The target is an N-acetyltransferase domain-containing protein from Bacteroidota.

Target sequence: MEYTIRKCEVSDLPKLVILCQKHAEYEKADYSPEGKEEGLKKVLFGEHPKLNCFVVVTDNDIVGYVSYTFDFSTWSAGDFLYMDCLYLEENARNFGIGAVLINKLKEIAKEKNCVNMQWRTPQFNERAIKFYNRIGAKGKDKICFFLDL

Starting binder sequence: MTIIIIDEITYYFFRGKDGEDYLVVVDEDGKIWQANLSLFEDDDEAVKSWYKKKEEPNPKWKILN

The two are predicted to dock like this:
Amino acid sequence: MEYTIRKCEVSDLPKLVILCQKHAEYEKADYSPEGKEEGLKKVLFGEHPKLNCFVVVTDNDIVGYVSYTFDFSTWSAGDFLYMDCLYLEENARNFGIGAVLINKLKEIAKEKNCVNMQWRTPQFNERAIKFYNRIGAKGKDKICFFLDL
Amino acid sequence: MTIIIIDEITYYFFRGKDGEDYLVVVDEDGKIWQANLSLFEDDDEAVKSWYKKKEEPNPKWKILN
Repeated sequence: MEYTIRKCEVSDLPKLVILCQKHAEYEKADYSPEGKEEGLKKVLFGEHPKLNCFVVVTDNDIVGYVSYTFDFSTWSAGDFLYMDCLYLEENARNFGIGAVLINKLKEIAKEKNCVNMQWRTPQFNERAIKFYNRIGAKGKDKICFFLDL
Repeated sequence: MTIIIIDEITYYFFRGKDGEDYLVVVDEDGKIWQANLSLFEDDDEAVKSWYKKKEEPNPKWKILN
């Protein structure tokens, strides 16, 4: 099997929304695809893009993605790369692809002089937690609060 | 065989004729590097080792050209 990792393009957005829905189901979260293609178009390809995305492609199909942003830490007085999403379809969960994606983001973080990378995963996702530990990440327990506006 | 292509780097995961599993990386300069996968706990550790090799030499990685 041959996989190509490249930047997301505007033509990928319909398939990317489908992957986001599968990713949300995998993490036992609700997801509505309505309006998301237009929303993603603005934040990825607009005048001041905030989101960055790579796709994993095989046979002209998109079988995975990683998205990230940059944020600032008051305590570190420095920028960090926030990995918003990392998802591979089951048949693309070969060893190596996830590590290549994370190492690509690590290189980007270094080029941008980030102090570290951060992300979250549900506590029930034991497979992902084991993978992240194997690649050298350290987990910390925290509560993520949401306040409706 | 699994092939991963990103930027100008290609990763080949395959089983050789000797029955051993290998990771071969063709880097952006066209240099060909090989590591026996039995030296690592899994494929993710092998990939991590490749990226760390850029920072410091690692005898598990041998140049072929």

Every structure here, and every gain, loss or lack of change in binding, is computed rather than measured.

## Variant 1: I5V and D7F

Binder I5 touches target E2 and pairs its backbone with target Y3 and I5, while binder loop residue D7 forms a salt bridge with target K104. Would I5V plus D7F help or hurt the interaction?

Prediction: Hurt, badly. No reliable binding pose emerges. Losing the salt bridge may contribute, but the two mutations' effects cannot be separated.

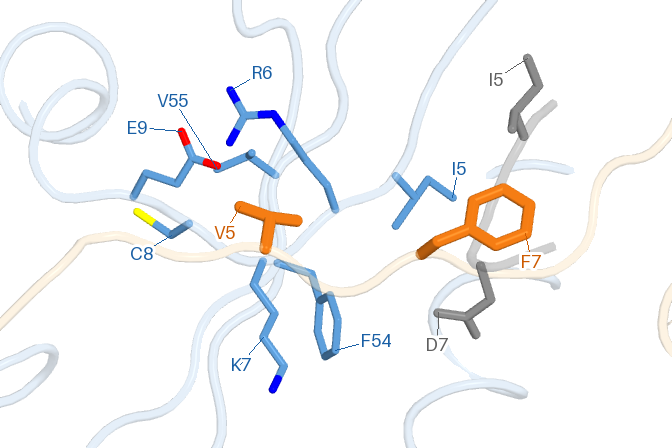
I5V and D7F overlaid on the earlier pose, with old side chains gray, new ones orange and target residues, including I5, R6 and K7, blue. In every panel, a dashed line is a polar contact in that particular model; the text counts only contacts that most of the models share.

## Variant 2: I4E

On the binder's first strand, I4 rests against target I97 and V100. In your opinion, does I4E push affinity up or down?

Prediction: Far down. The binder cannot be placed with confidence, probably because a charged carboxylate is costly to bury against hydrophobic side chains.

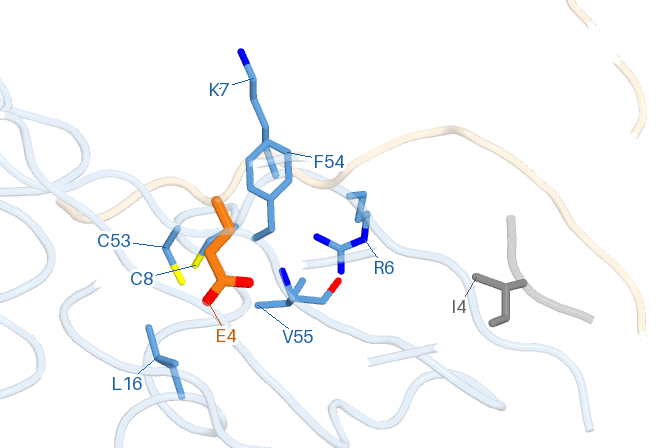
I4E overlaid on the earlier pose, with target residues including R6, K7 and F54.

## Variant 3: D43N

D43, in the binder's helix, only grazes target loop residues F95 and G96. Is D43N worth making?

Prediction: Probably, yes; binding improves. Binder N43 settles against target F95. Binder D44 and K48 gain hydrogen bonds to the backbones of target A99 and R134, respectively, though D44 loses its salt bridge to R134. A neutral side chain may sit more comfortably beside the aromatic ring. This becomes the working design.

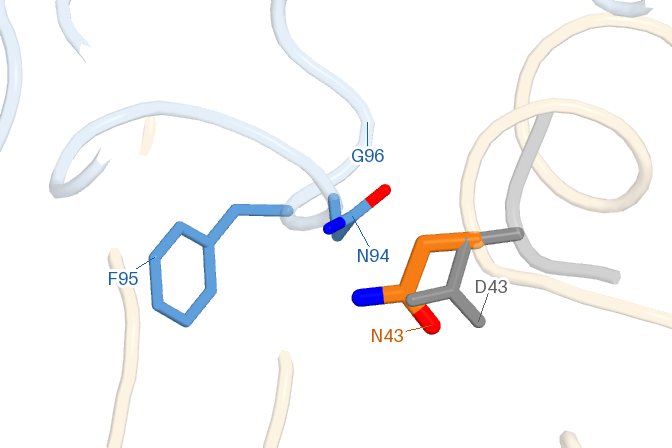
D43N with target N94, F95 and G96.

## Variant 4: I3V and D42P

Binder strand residue I3 touches target E2 and pairs with the backbone of target M1 and Y3; binder loop residue D42 bridges to target R134. Does I3V plus D42P raise, lower or preserve binding?

Prediction: Lowers it. V3 keeps the strand contacts, but P42 meets R134 without a charge. Binder D44 trades its bond to target A99 for a bridge to R134, and binder N43 leaves target F95. Proline may reshape the approach to the helix, though neither mutation is tested alone.

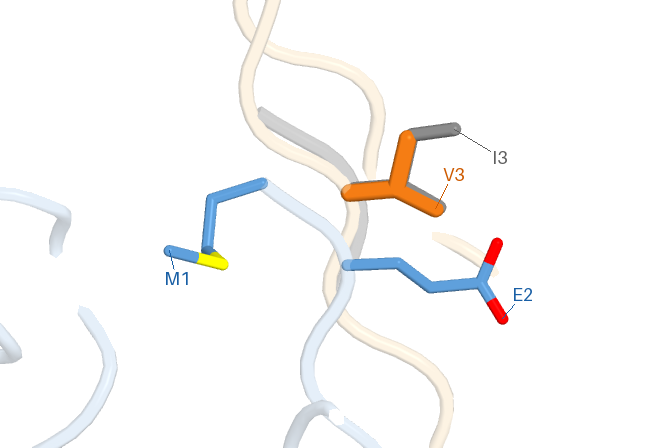
I3V with target M1 and E2.

## Variant 5: I4M

Binder I4 still lies against target I97 and V100. True or false: relative to the working design, I4M favors binding.

Prediction: False; it strongly disfavors binding. Methionine keeps both contacts and adds target I5, so the contacts do not explain the loss. Perhaps the stiffer, branched isoleucine better supports the strand.

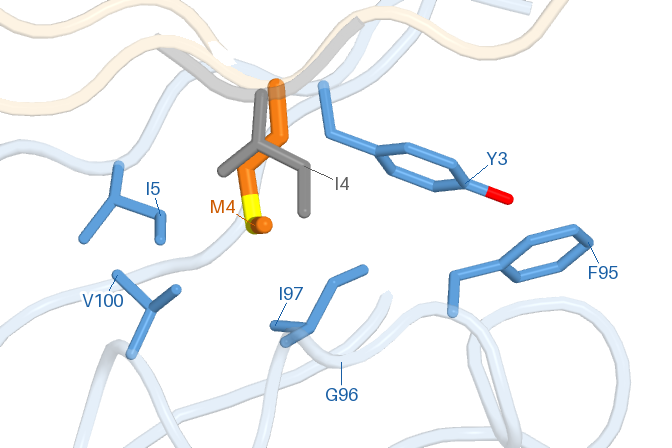
I4M with target residues including I5, I97 and V100.

## Variant 6: I5K

Binder I5 lays a hydrophobic side chain against acidic target E2. Would I5K help or hurt?

Prediction: Help. Lysine preserves the packing and backbone pairing and adds a salt bridge to E2, the likely source of the gain. Binder D44 also regains its bridge to target R134. I5K joins D43N in the working design.

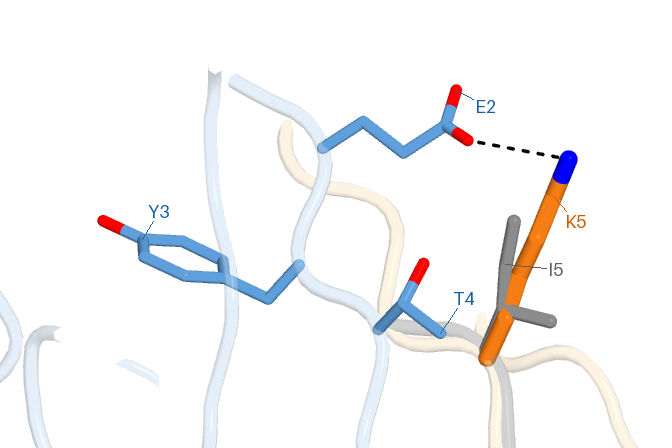
I5K with target E2, Y3 and T4.

## Variant 7: N43F

Binder N43 leans on target F95. Which way do you think N43F moves affinity?

Prediction: Down. Phenylalanine still touches F95 and finds no new partner. The contacts give no clear cause, though a large hydrophobic ring may fit poorly here.

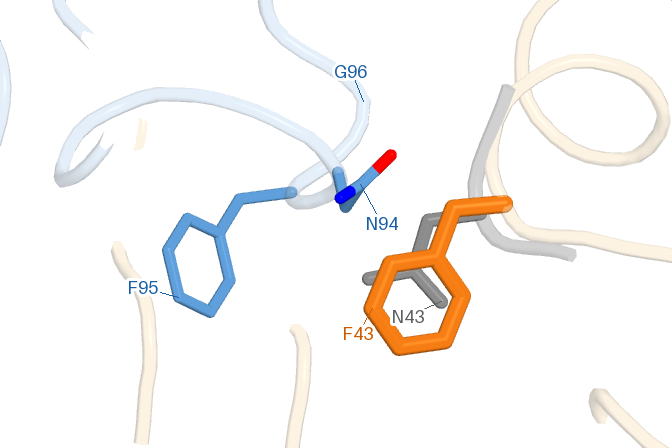
N43F with target N94, F95 and G96.

## Variant 8: Y11M and K48N

Y11, on the binder's second strand, touches target V100. Binder helix residue K48 contacts target I135 and hydrogen-bonds to the backbone of target R134. Are Y11M and K48N worth making together?

Prediction: Probably, yes; a gain is expected. M11 retains V100, while N48 switches to a hydrogen bond with target N103. Target R134 gains a salt bridge from binder E41 and loses the one from D44. The short amide may suit N103, but either mutation could account for the gain. Both enter the working design.

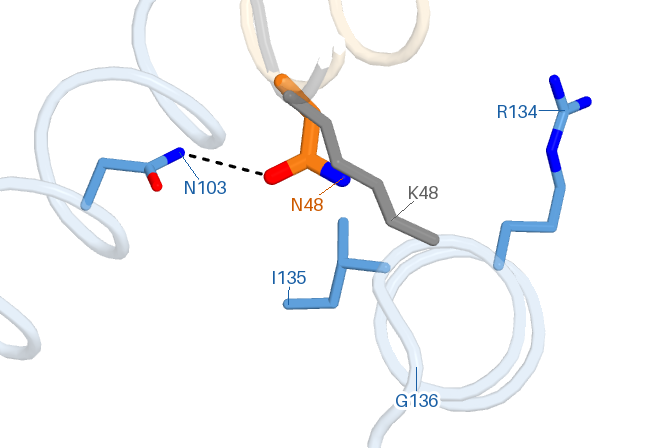
K48N with target N103, R134, I135 and G136.

## Variant 9: K5D

Binder K5 pairs with the target strand and forms a salt bridge to target E2. Does K5D raise, lower or preserve binding?

Prediction: Lowers it sharply. No dependable pose is found. Aspartate likely turns attraction to E2 into repulsion, and it is also a poor strand former.

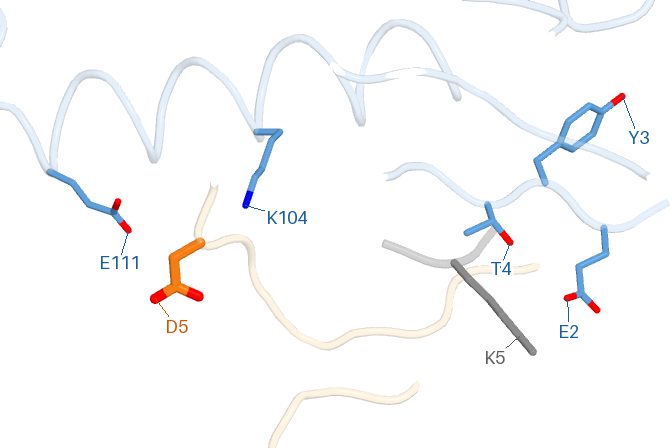
K5D overlaid on the earlier pose, with target residues including E2, Y3 and T4.

## Variant 10: N43H

Binder N43 now hydrogen-bonds to the backbone of target N94 besides touching F95. True or false: N43H favors binding.

Prediction: False; binding is about the same. Histidine keeps the F95 contact without the hydrogen bond, and binder I4 regains a contact with target V100 lost in variant 8. The bond appears dispensable. The working design retains N43.

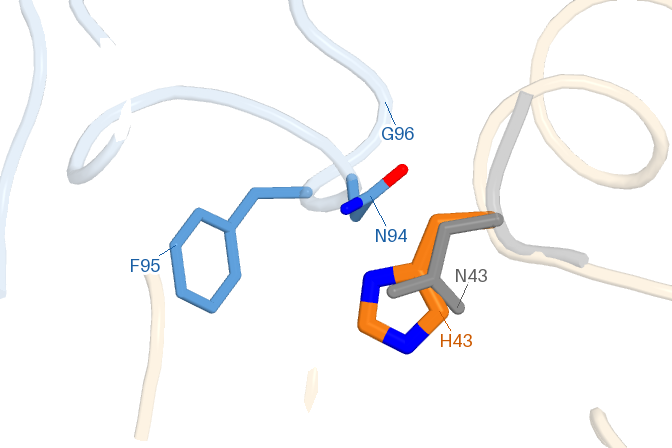
N43H with target N94, F95 and G96.

## Variant 11: Y51E

Y51, on the binder's helix, lies against target helix residue N103. Would Y51E help or hurt?

Prediction: Hurt, and by a lot. Glutamate still reaches N103, but binder N48 loses its hydrogen bond to that residue. The broad aromatic ring may hold this patch together in a way a flexible acid cannot.

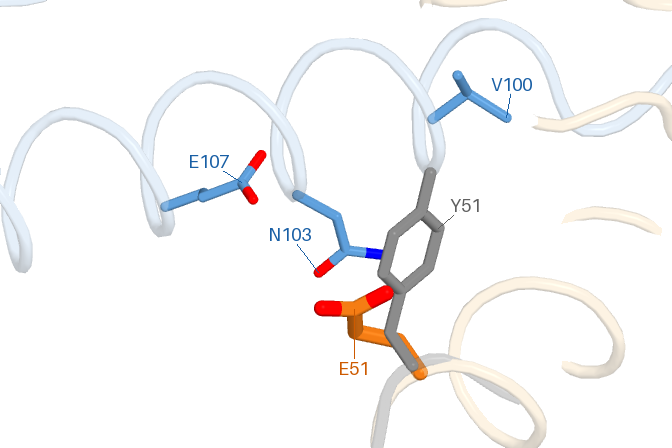
Y51E with target V100, N103 and E107.

## Variant 12: E55Q

Further along the binder's helix, E55 forms a salt bridge with target K110. Would you expect E55Q to push affinity up or down?

Prediction: Neither direction, it seems. Glutamine only brushes K110, suggesting that the bridge adds little, as is common for charge pairs exposed to water. E55 stays.

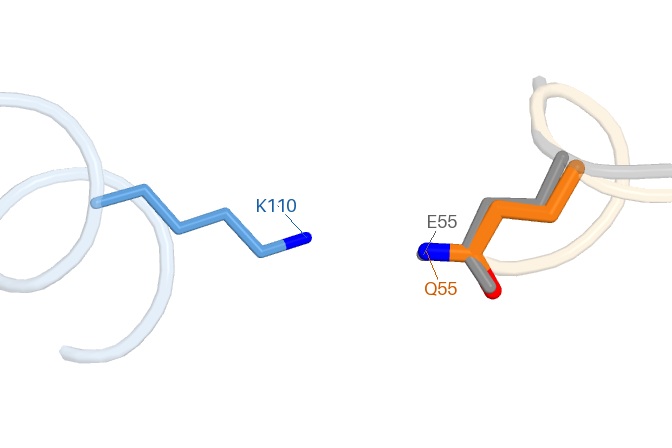
E55Q with target K110.

## Variant 13: I6V

Binder strand residue I6 nestles against target I5, V100 and K104. Is I6V worth it?

Prediction: Not for binding; little change is expected. Valine gives up K104 but keeps the two hydrophobic partners, which probably matter more. The working design keeps I6.

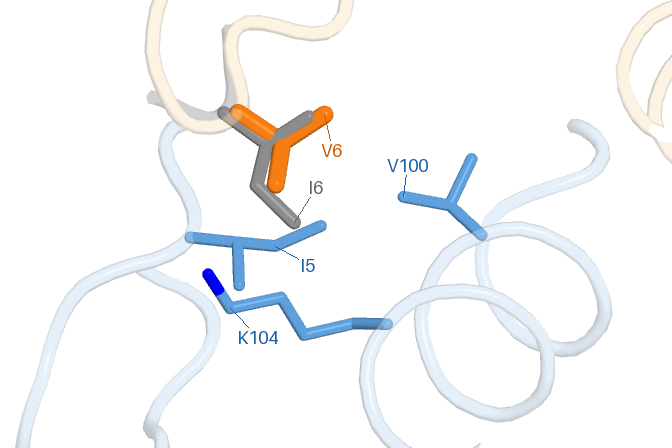
I6V with target I5, V100 and K104.

## Variant 14: K5M and N48F

Binder K5 bridges to target E2, and binder N48 hydrogen-bonds to target N103. True or false: K5M plus N48F favors binding.

Prediction: False; binding falls steeply. M5 still touches E2 but loses both the salt bridge and its backbone pairing, while F48 exchanges N103 for target I135. Hydrophobic contact apparently fails to replace the polar bonds, though each mutation's share is unknown.

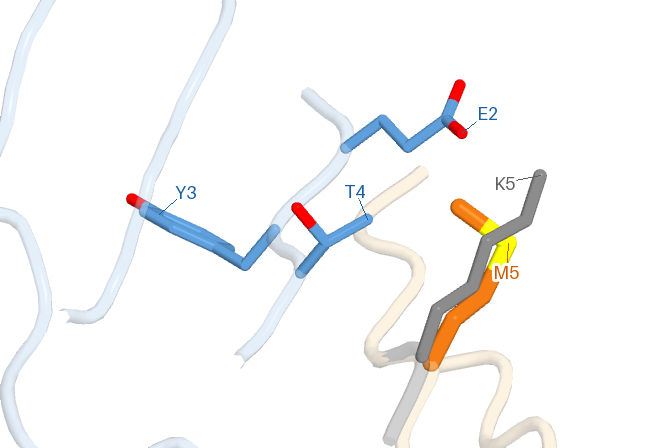
K5M with target E2, Y3 and T4.

## Variant 15: E45Q

Binder helix residue E45 forms a salt bridge with target R134. Does E45Q raise, lower or preserve binding?

Prediction: Preserves it. Glutamine makes no lasting target contact. Binder E41 and D42 also pair with R134, which may make this acid redundant. The mutation is not carried forward.

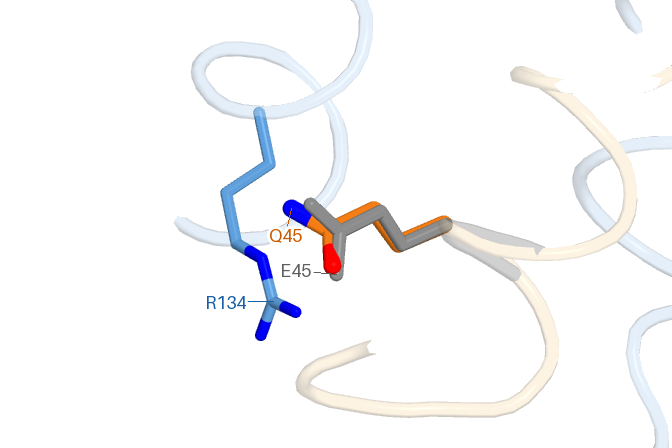
E45Q with target R134.

## Variant 16: D7K and E41Q

In the binder's loops, D7 bridges to target K104 while lying near acidic target E107, and E41 bridges to target R134. Would D7K plus E41Q help or hurt?

Prediction: Hurt, severely. K7 puts a positive charge beside K104, and Q41 scarcely reaches R134. Repulsion and lost salt bridges plausibly combine, but neither mutation can be singled out.

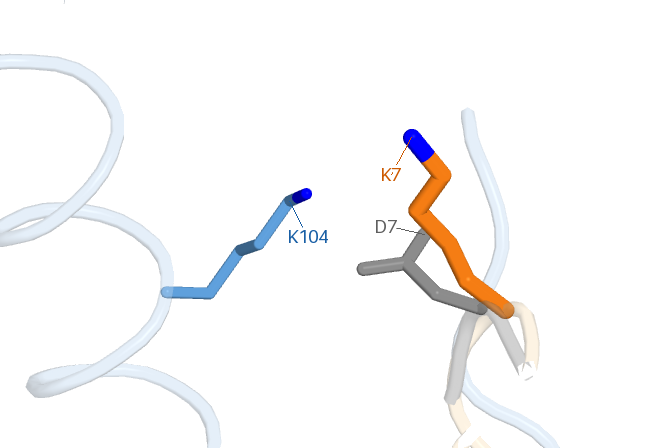
D7K with target K104.

## Variant 17: N43A

Binder N43 touches target F95 and bonds to the backbone of target N94. What is your view: does N43A send affinity up or down?

Prediction: Neither, really. Alanine loses the hydrogen bond but still meets F95, as binder I4 and F13 now do too. This suggests that D43N helps mainly by removing a charge. N43 remains in the working design.

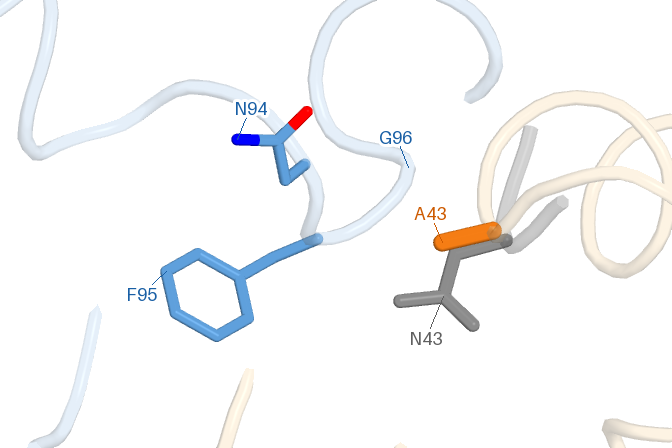
N43A with target N94, F95 and G96.

## Variant 18: I4E

In the current working design, binder I4 rests against target I97 alone. Is I4E worth making in this setting?

Prediction: Probably not; binding drops drastically. Once again there is no trustworthy pose. The gains elsewhere apparently cannot offset a charge at this hydrophobic site.

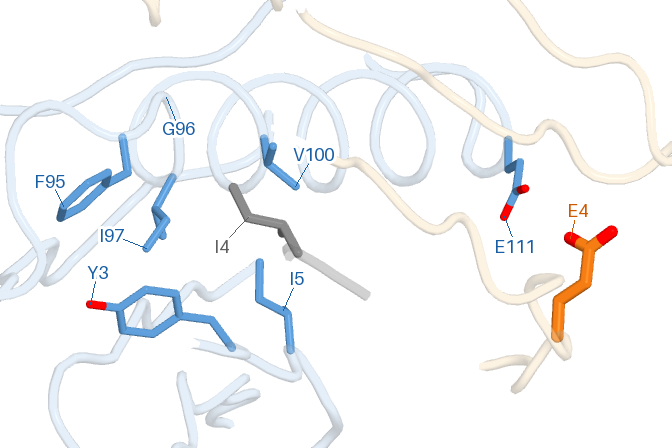
I4E overlaid on the earlier pose, with target residues including F95, I97 and V100.

## What the target wants

The best design overall is variant 8, carrying I5K, Y11M, D43N and K48N. It is predicted to bind far better than the start, with a confidently modelled interface.

Final binder sequence: MTIIKIDEITMYFFRGKDGEDYLVVVDEDGKIWQANLSLFEDNDEAVNSWYKKKEEPNPKWKILN

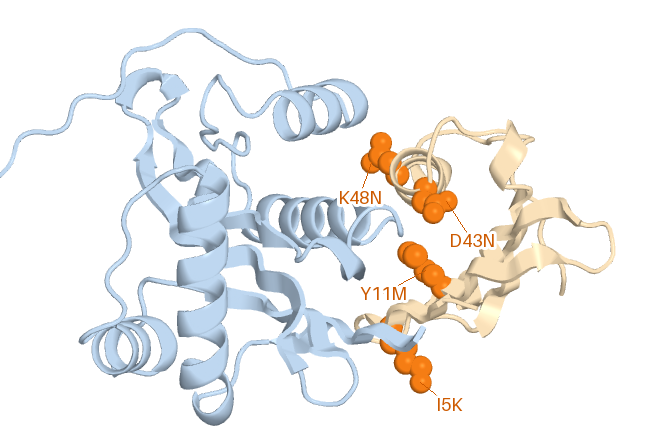
The final complex, with the target pale blue, the binder pale orange and side chains that differ from the start as orange spheres.

The predictions favor a binder that pairs its backbone, through positions 1, 3 and 5, with the target's first strand. They prefer isoleucine at binder position 4 against target I97, lysine at 5 opposite target E2, and isoleucine or valine at 6 against target I5 and V100. An acid at binder position 7, facing target K104, looks worth keeping, although that evidence comes only from paired mutations.

Along the binder's helix, they favor a neutral residue of modest size at 43 and tyrosine at 51. Binder N48, bonded to target N103, and M11, against target V100, are supported as a pair. Binder acids surround target R134, but the charge at binder position 45 appears optional, as does that at 55 opposite target K110.

The single changes to avoid in the binder, by these predictions, are glutamate or methionine at 4, aspartate at 5, phenylalanine or a return to aspartate at 43, and glutamate at 51.